Designing a minibinder against a DUF1476 domain-containing protein

Let us begin with a phenylalanine, the lone aromatic residue in a largely helical site lined with glutamates and arginines. It belongs to our target, a DUF1476 domain-containing protein from Pseudomonadota.

Here is the target: MGRLFEDRERAEELLFARSEEARFLAHCNALRKLAAYAGERRGLDMQATETYAETLISLSVEGHRDAELLEQVRADIAARNDTIDASEMTAVFGRCLASAAEEMRATR

And here is our starting minibinder, 93 residues long: EFEEVIEEFEKLMDKAKLHFNSKPFRRVRRIFRRIFRRRRSSPPPPPSPSEATNLLIAAKALLRKASKDGDDIDEEEAERIIEEIKEALEEAQ

Computed backbone of the complex, before any changes:
């Protein structure tokens, strides 16, 4: 009796953790794609682009919301005398999310 | 081994403690436990190279925040654990 409930509870934890794992990793990949997009527009080299991606992921892990990250990216692009409006920034990130989700399914 | 690295990571987070029940830290810690812990059932597949990179970045972010917010963790200890996590992730490749 207790072993049966314990096994079911453990199975549910595994399914939840895999779902959370996949969402987390796909979100990180989406942020890496966003950083690559911004890096290209800002003229960053490969190392600087990777550092930027790491910064966005770190901010996300620390609790910053996607909208805050997008505004930071917009400001950073604008600092290089290049502009992107908020709706286009959102559309770019939507494509990053979609691309990352597709890559996660194909890799797994 | 992964279990030892995860235990050190959890000990470091508990030492920095934080006394906190911060949802972001608990969520990421739970994900790490699921990815790297062995179970009675089949172990999960190892992370891909891009997944390992993202996990390392997440671990760095958490350890750096714990180092800044906690009194019990210095930067050198955090750096050592980050390096151990990096090595464990590379070994899993």
């Amino acid at each position: 009796m207790g072993r049966l409930f314990e096994d079911r509870e453990r199975a549910e934890e595994l399914l939840f953790a895999r779902s959370e794992e996949a969402r987390f990793l796909a979100h990180c990949n989406a942020l890496r794609k966003l950083a690559a997009y911004a890096g290209e527009r800002r003229g960053l080299d490969m190392q600087a682009t990777e550092t930027y991606a790491e910064t966005l992921i770190s901010l996300s892990v620390e609790g910053h919301r996607d909208a805050e990250l997008l505004e930071q990216v917009r400001a950073d692009i604008a600092a290089r005398n290049d502009t992107i409006d908020a709706s286009e920034m959102t559309a770019v990130f939507g494509r990053c999310l979609a691309s990352a989700a597709e890559e996660m399914r194909a890799t797994r | 081994e992964f279990e030892e690295v995860i235990e050190e990571f959890e000990k470091l987070m508990d030492k920095a403690k934080l006394h906190f029940n911060s949802k972001p830290f608990r969520r990421v810690r739970r994900i790490f436990r699921r990815i790297f812990r062995r179970r009675r059932s089949s172990p999960p597949p190892p992370p891909s190279p891009s997944e390992a990179t993202n996990l390392l970045i997440a671990a760095k972010a958490l350890l750096r925040k714990a180092s800044k917010d906690g009194d019990d963790i210095d930067e050198e200890e955090a750096e050592r654990i980050i390096e151990e996590i990096k090595e464990a992730l590379e070994e899993a490749q």

Every structure and binding effect we discuss is a computational prediction, with no experimental measurement behind it.

At the start, the binder meets the target with helices 2 and 3. On helix 2, R27 forms a salt bridge with target E20, and I31 rests against target E21 and that phenylalanine, F24. On helix 3, A58 also meets target F24, while E51 and K60 pair with target R108 and E54, respectively. At each step, a script makes substitutions in the best binder so far, which we call the incumbent.

1. I57E is predicted to diminish binding. In the starting design, this helix 3 isoleucine lies against target E54 and I57; with glutamate there, the binder cannot be placed reliably. We have probably both lost a nonpolar contact and brought a negative charge up to target E54. We keep the starting design.

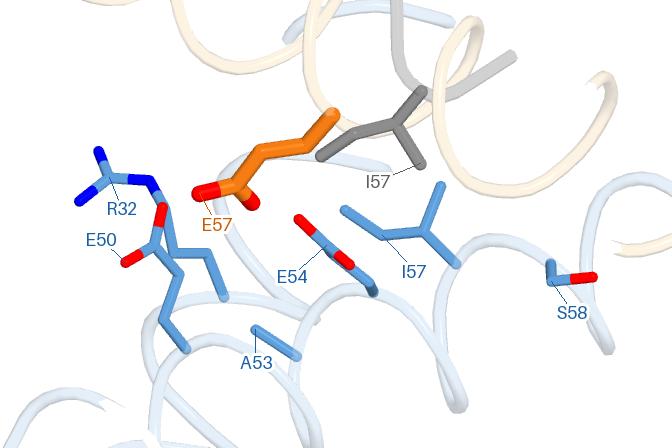
Binder I57E, with the old side chain in gray, the new one in orange, and target R32, E50, A53, E54, I57 and S58 in blue. Dashes in these pictures mark polar contacts in a single prediction; the text counts only contacts that most of the models share.

2. R27P+L62K scores about level with the incumbent, which stays. Proline gives up the helix 2 salt bridge to target E20, and lysine on helix 3 only grazes target V61, where leucine sat snugly. The binder shifts, losing the contacts of its I31 with target E21 and F24 and of its E51 with target M104. New contacts may compensate: binder K17 and R29 pair with target E54 and E21, and binder F32 finds target F24.

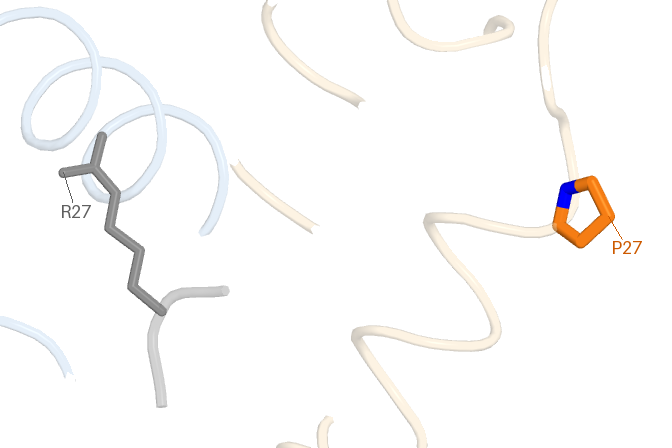
Binder R27P, with the old binder laid onto the new pose and no target residue near enough to draw.

3. For G70D+E77L, the predicted effect is neutral. Binder position 70 is in a loop and 77 is on helix 4, and neither keeps contact with the target before or after. That would explain why the changes in charge matter so little. Neither is carried forward.

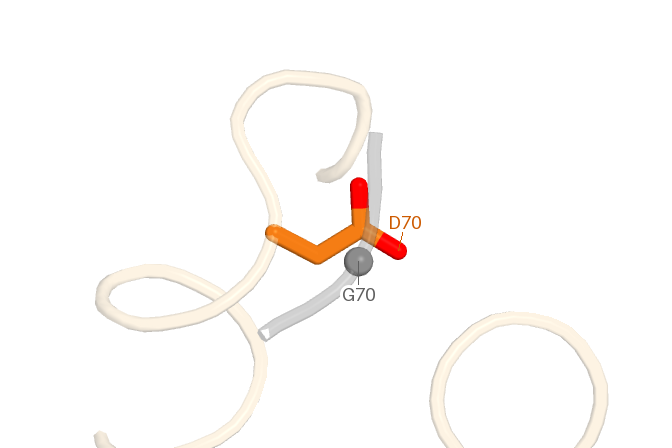
Binder G70D, with no target residue within drawing range.

4. S50G+E51P scores below the incumbent and is dropped. Early in helix 3, binder S50 brushes target N29 and R32, while binder E51 lies against target L25 and M104 and pairs with R108. The variant has no trustworthy pose. Glycine and proline both tend to destabilize helices, so they may disturb this stretch as well as removing the salt bridge.

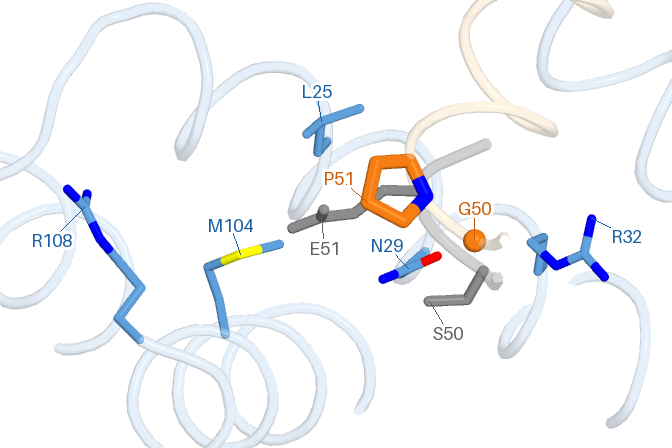
Binder S50G+E51P beside target L25, N29, R32, M104 and R108.

5. With R27E+L62P, the predicted effect is negative, and the incumbent stands. The binding geometry becomes uncertain, so we reason from the old contacts. Glutamate could repel target E20, which arginine attracted, and proline could distort helix 3 where leucine met target V61. Step 2 tolerated changes at both positions, which points to these particular replacements, though we cannot separate them.

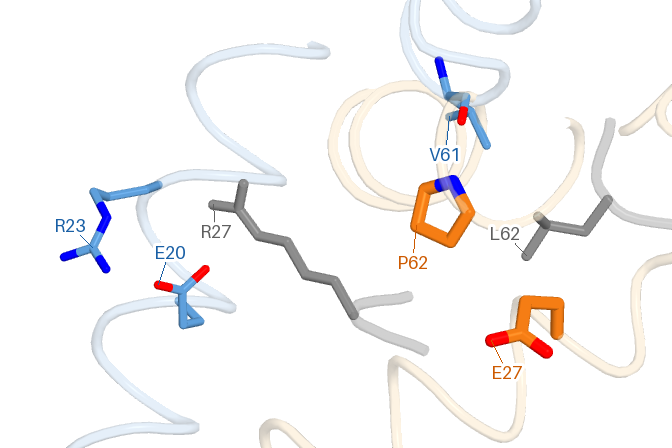
Binder R27E+L62P laid onto the earlier design's pose, with target E20, R23 and V61.

6. R39F+A61G is predicted to diminish binding, so we leave it behind. Binder R39 is a loop residue with no lasting target contact, whereas A61, on helix 3, touches target S58. No dependable pose emerges for the variant. Glycine may cost us that contact and loosen the helix, but the loop substitution could contribute too.

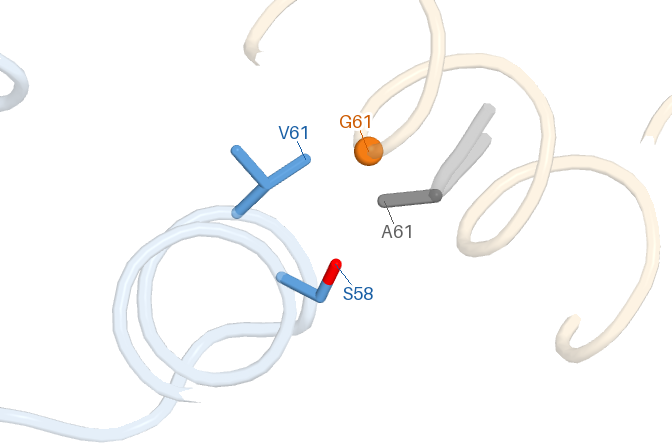
Binder A61G with target S58 and V61.

7. N54S+E87D scores above the incumbent and takes its place. On helix 3, serine keeps the contact that asparagine made with target C28; position 87, on helix 4, stays out of the interface. Elsewhere, binder R30 gains a salt bridge to target E21, binder S50 a hydrogen bond to target E103, and binder T53 a contact with target R32. Perhaps the smaller serine lets the helix settle better, although this step does not isolate it.

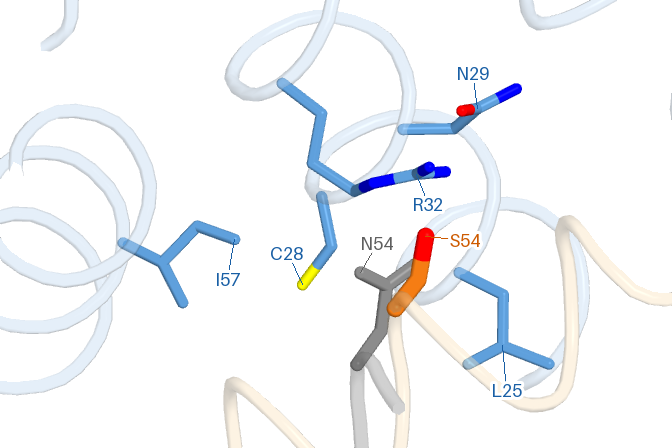
Binder N54S among target L25, C28, N29, R32 and I57.

8. A58W+K60R scores far below the incumbent and is discarded. On helix 3, the small A58 sits directly against target F24, and K60 both touches and pairs with target E54. The variant cannot be docked with confidence. Since arginine keeps the positive charge, the likelier culprit is tryptophan crowding a space that suits a methyl group, but neither substitution is tested alone.

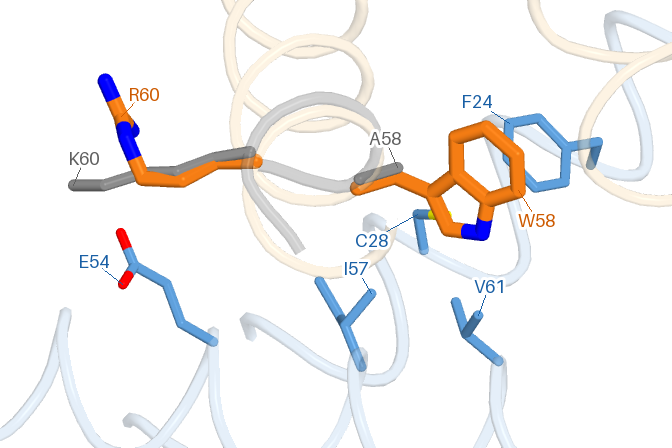
Binder A58W+K60R with target F24, C28, E54, I57 and V61.

9. R27I+E51T+K65N is predicted to boost binding, and all three substitutions go forward. Isoleucine on helix 2 gives up arginine's salt bridge but lies against target E21 as well as E20 and F24, while binder K23 takes over the pairing with E20. On helix 3, threonine only skims target L25 and M104, and asparagine stays against target E62. Binder S50 trades its bond to target E103 for a backbone hydrogen bond with target R32; binder I31 and S54 lose touch with target F24 and C28, respectively. A nonpolar side chain beside the aromatic ring is a plausible benefit, but the credit belongs to the set.

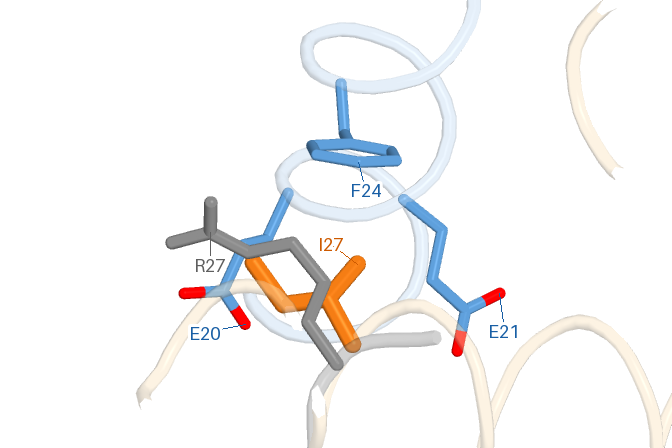
Binder R27I with target E20, E21 and F24.

10. The predicted effect of P24G+R30Q is negative, so the incumbent holds. Both sit on helix 2. Proline rested on target V61, whereas glycine only brushes target F24. Glutamine replaces arginine's contact with target A17 and salt bridges to E20 and E21 with a hydrogen bond to E21, and binder R26 picks up target E20. Lost packing, a looser backbone or weaker charge pairing could each play a part.

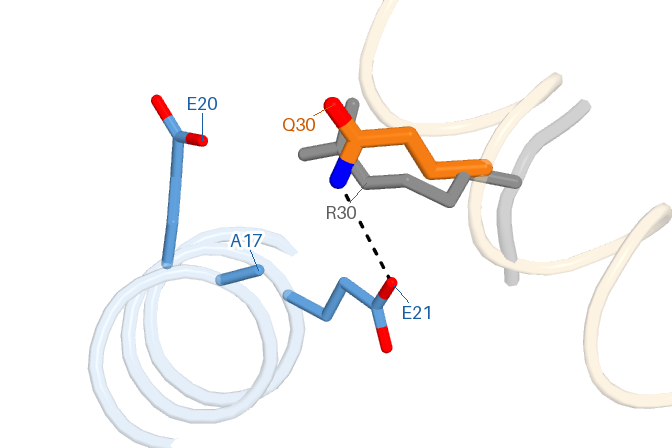
Binder R30Q with target A17, E20 and E21.

11. I35L scores above the incumbent and is kept. Although this helix 2 position touched target E21 at the start, neither isoleucine nor leucine now makes a persistent target contact, so the contacts do not explain the gain. Leucine's greater preference for helices is one possibility.

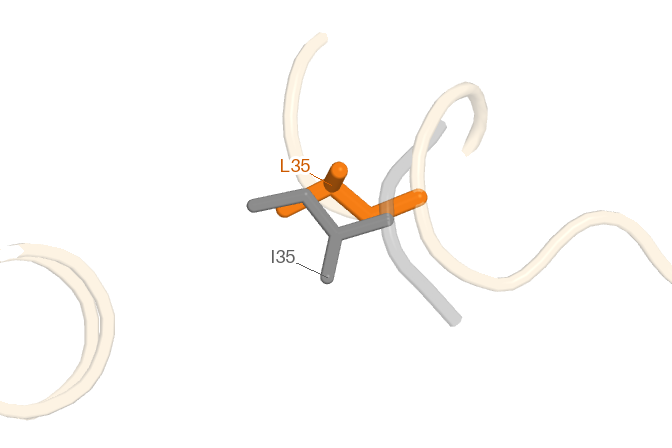
Binder I35L, with no target residue close enough to show.

12. A61V is predicted to leave binding about unchanged. Valine keeps alanine's contact from helix 3 to target S58 and also reaches target E54. Binder R30 gains packing against target E21, binder S50 bonds to target E103, and binder R34 is no longer near the like charge of target R18; meanwhile, binder N65 loses target E62. There seems to be room for valine, but added contacts need not mean a better design. The incumbent keeps alanine.

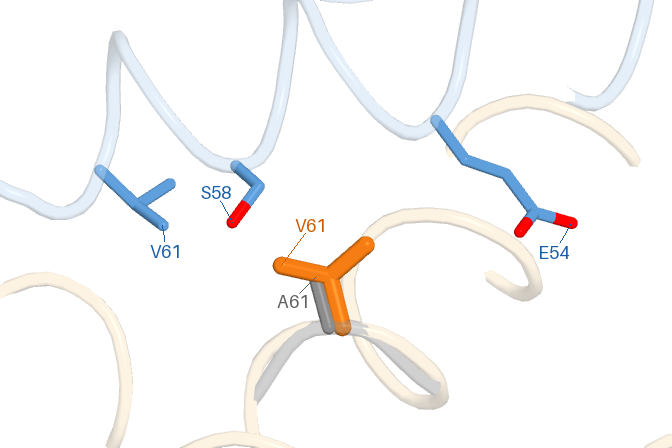
Binder A61V with target E54, S58 and V61.

13. R30M+N65L scores on a par with the incumbent and is not adopted. Methionine on helix 2 lies against target E21 in place of the salt bridges to E20 and E21, and leucine on helix 3 touches target E62 as asparagine did. Binder S54 regains target C28, while binder P24 loses target V61. The salt bridges from position 30 therefore look dispensable, at least in this combination.

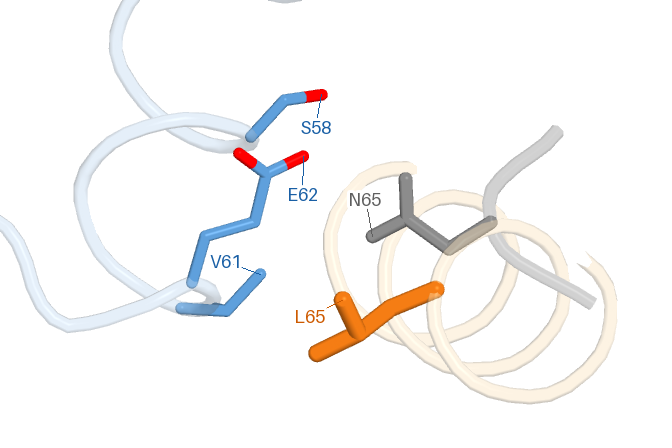
Binder N65L with target S58, V61 and E62.

14. For T51N+A88M, the predicted effect is positive, and we have a new incumbent. Threonine on helix 3 touched target L25; asparagine keeps that contact, reaches target M104 and hydrogen-bonds to target N29. Binder S50 gains a bond to N29 too. Position 88, on helix 4, has no stable target contact either way. An amide meeting an amide is an attractive explanation, although methionine could be helping the fold.

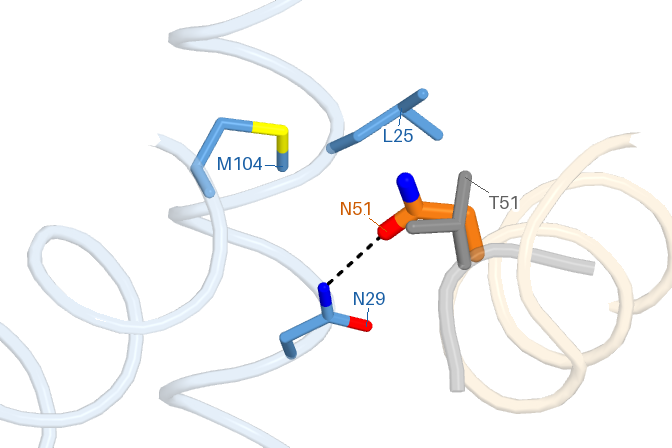
Binder T51N with target L25, N29 and M104.

15. T53I is predicted to diminish binding. Both side chains lie against target R32 from helix 3, so the contacts alone give us no reason. Threonine's small, polar side chain may simply suit the surroundings of a charged arginine better than a larger hydrocarbon does. We keep threonine.

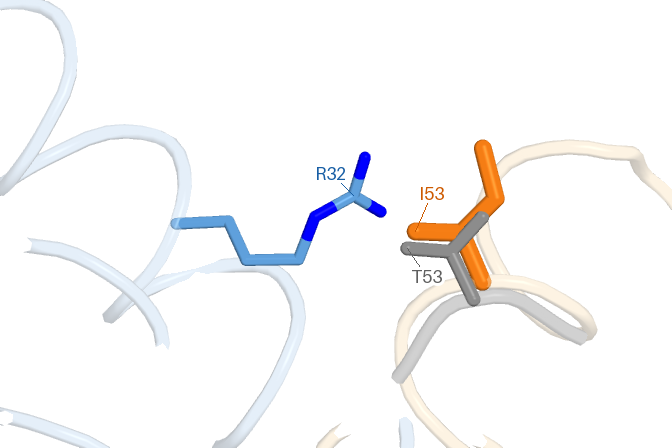
Binder T53I next to target R32.

16. S50E+L55F has an essentially neutral predicted effect, and the incumbent remains. On helix 3, glutamate loses serine's side-chain hydrogen bonds to target N29 and R32 but retains the backbone bond with R32. Phenylalanine makes only glancing contact with target L25, where leucine fitted closely. Binder R34 also parts from target R18, and relief of that like-charge encounter may offset the losses.

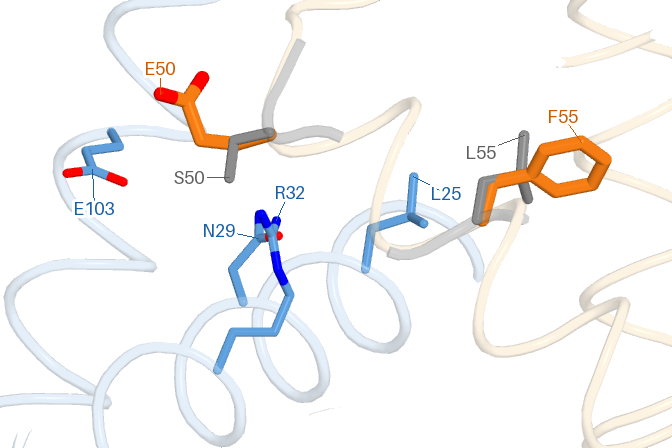
Binder S50E+L55F with target L25, N29, R32 and E103.

17. R30Q+R38K+A61V scores above the incumbent and replaces it. Glutamine on helix 2 only grazes target A17, E20 and E21, giving up arginine's salt bridges, and binder R26 takes over from K23 in pairing with target E20. Valine on helix 3 touches target V61 as well as S58, while binder N65 slips from target E62. Loop position 38 stays outside the interface. Recall that R30Q was in a lower-scoring pair and A61V alone was neutral: the gain may depend on the combination, or on the substitutions adopted since.

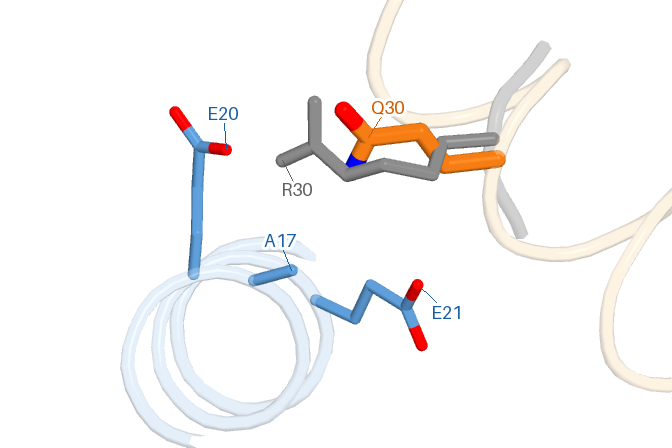
Binder R30Q alongside target A17, E20 and E21.

18. With R34G+T53I+N65L, the predicted effect is negative, and we keep none of them. Glycine removes a salt bridge from helix 2 to target E21. On helix 3, isoleucine stays against target R32, and leucine makes fuller contact with target E62 than asparagine did. Binder S48 gains target T107, but the binder's V61 loses the target's V61. T53I already scored lower alone, and the missing salt bridge may add to the cost.

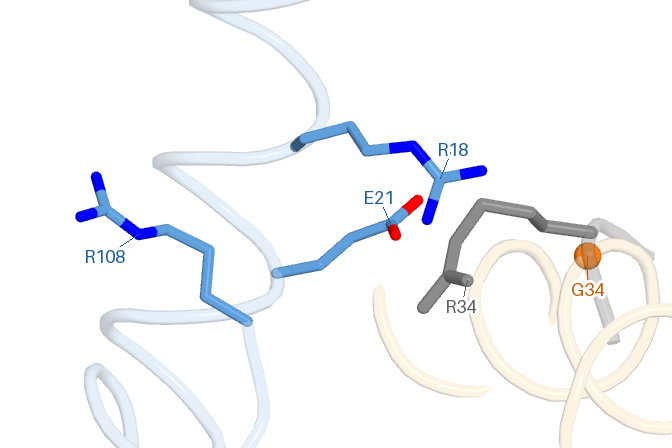
Binder R34G with target R18, E21 and R108.

19. S50E+S54N+N65R, all on helix 3, scores below the incumbent and is set aside. Both serines were hydrogen-bonded to target N29 and R32. Glutamate now pairs with R32 but approaches the like charge of target E103; asparagine bonds to R32 and rests against target C28 and N29; arginine meets target E62. Binder N51 loses its bond to target N29 and its contact with M104, and binder V61 exchanges target V61 for E54. Binder K23 and Q30 gain polar links to target E20 and E21, but these apparently do not make up for the disrupted bonding around N29.

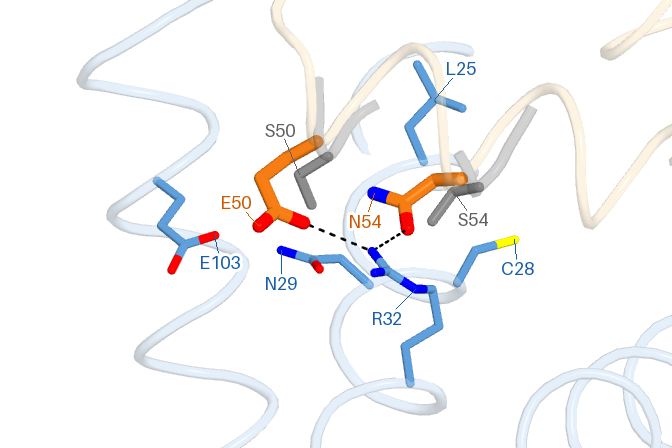
Binder S50E+S54N with target L25, C28, N29, R32 and E103.

The best design overall is the incumbent from step 17, which carries R27I+R30Q+I35L+R38K+E51N+N54S+A61V+K65N+E87D+A88M. It scores far above the starting design, and its interface is predicted with confidence.

Here is its sequence: EFEEVIEEFEKLMDKAKLHFNSKPFRIVRQIFRRLFRKRRSSPPPPPSPSNATSLLIAAKVLLRNASKDGDDIDEEEAERIIEEIKDMLEEAQ

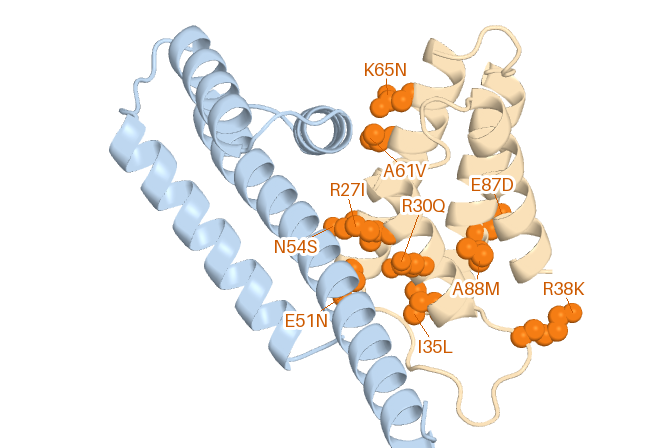
The whole final complex, with the target in pale blue, the binder in pale orange, and side chains that differ from the start as orange spheres.

So what does this target want from a binder? Around target F24, the predictions favor compact nonpolar side chains: binder I27, V28 and a small A58, with I31 nearby on target E21 and L25. That surface continues through binder I57, against target I57, and binder P24, V61 and L62, around target V61.

Near target N29 and R32, they favor small, neutral, polar residues. Binder S50 and S54 hydrogen-bond to both, and binder T53 rests on R32. Binder N51 bonds to target N29 and the backbone of target R108 while touching L25 and M104. The target's glutamates are met by positive charges: binder R26 with E20, R34 with E21, and K60 and R64 with E54. Which binder residue supplies the charge for target E20 appears flexible.

The predictions argue most directly against glutamate at binder position 57 and isoleucine at 53, each tested alone. Combined substitutions also caution us against bulk at 58, a negative charge at 27, glycine or proline along the contact face of helix 3, glycine at 24 or 34, and changes that dismantle the hydrogen bonding around target N29.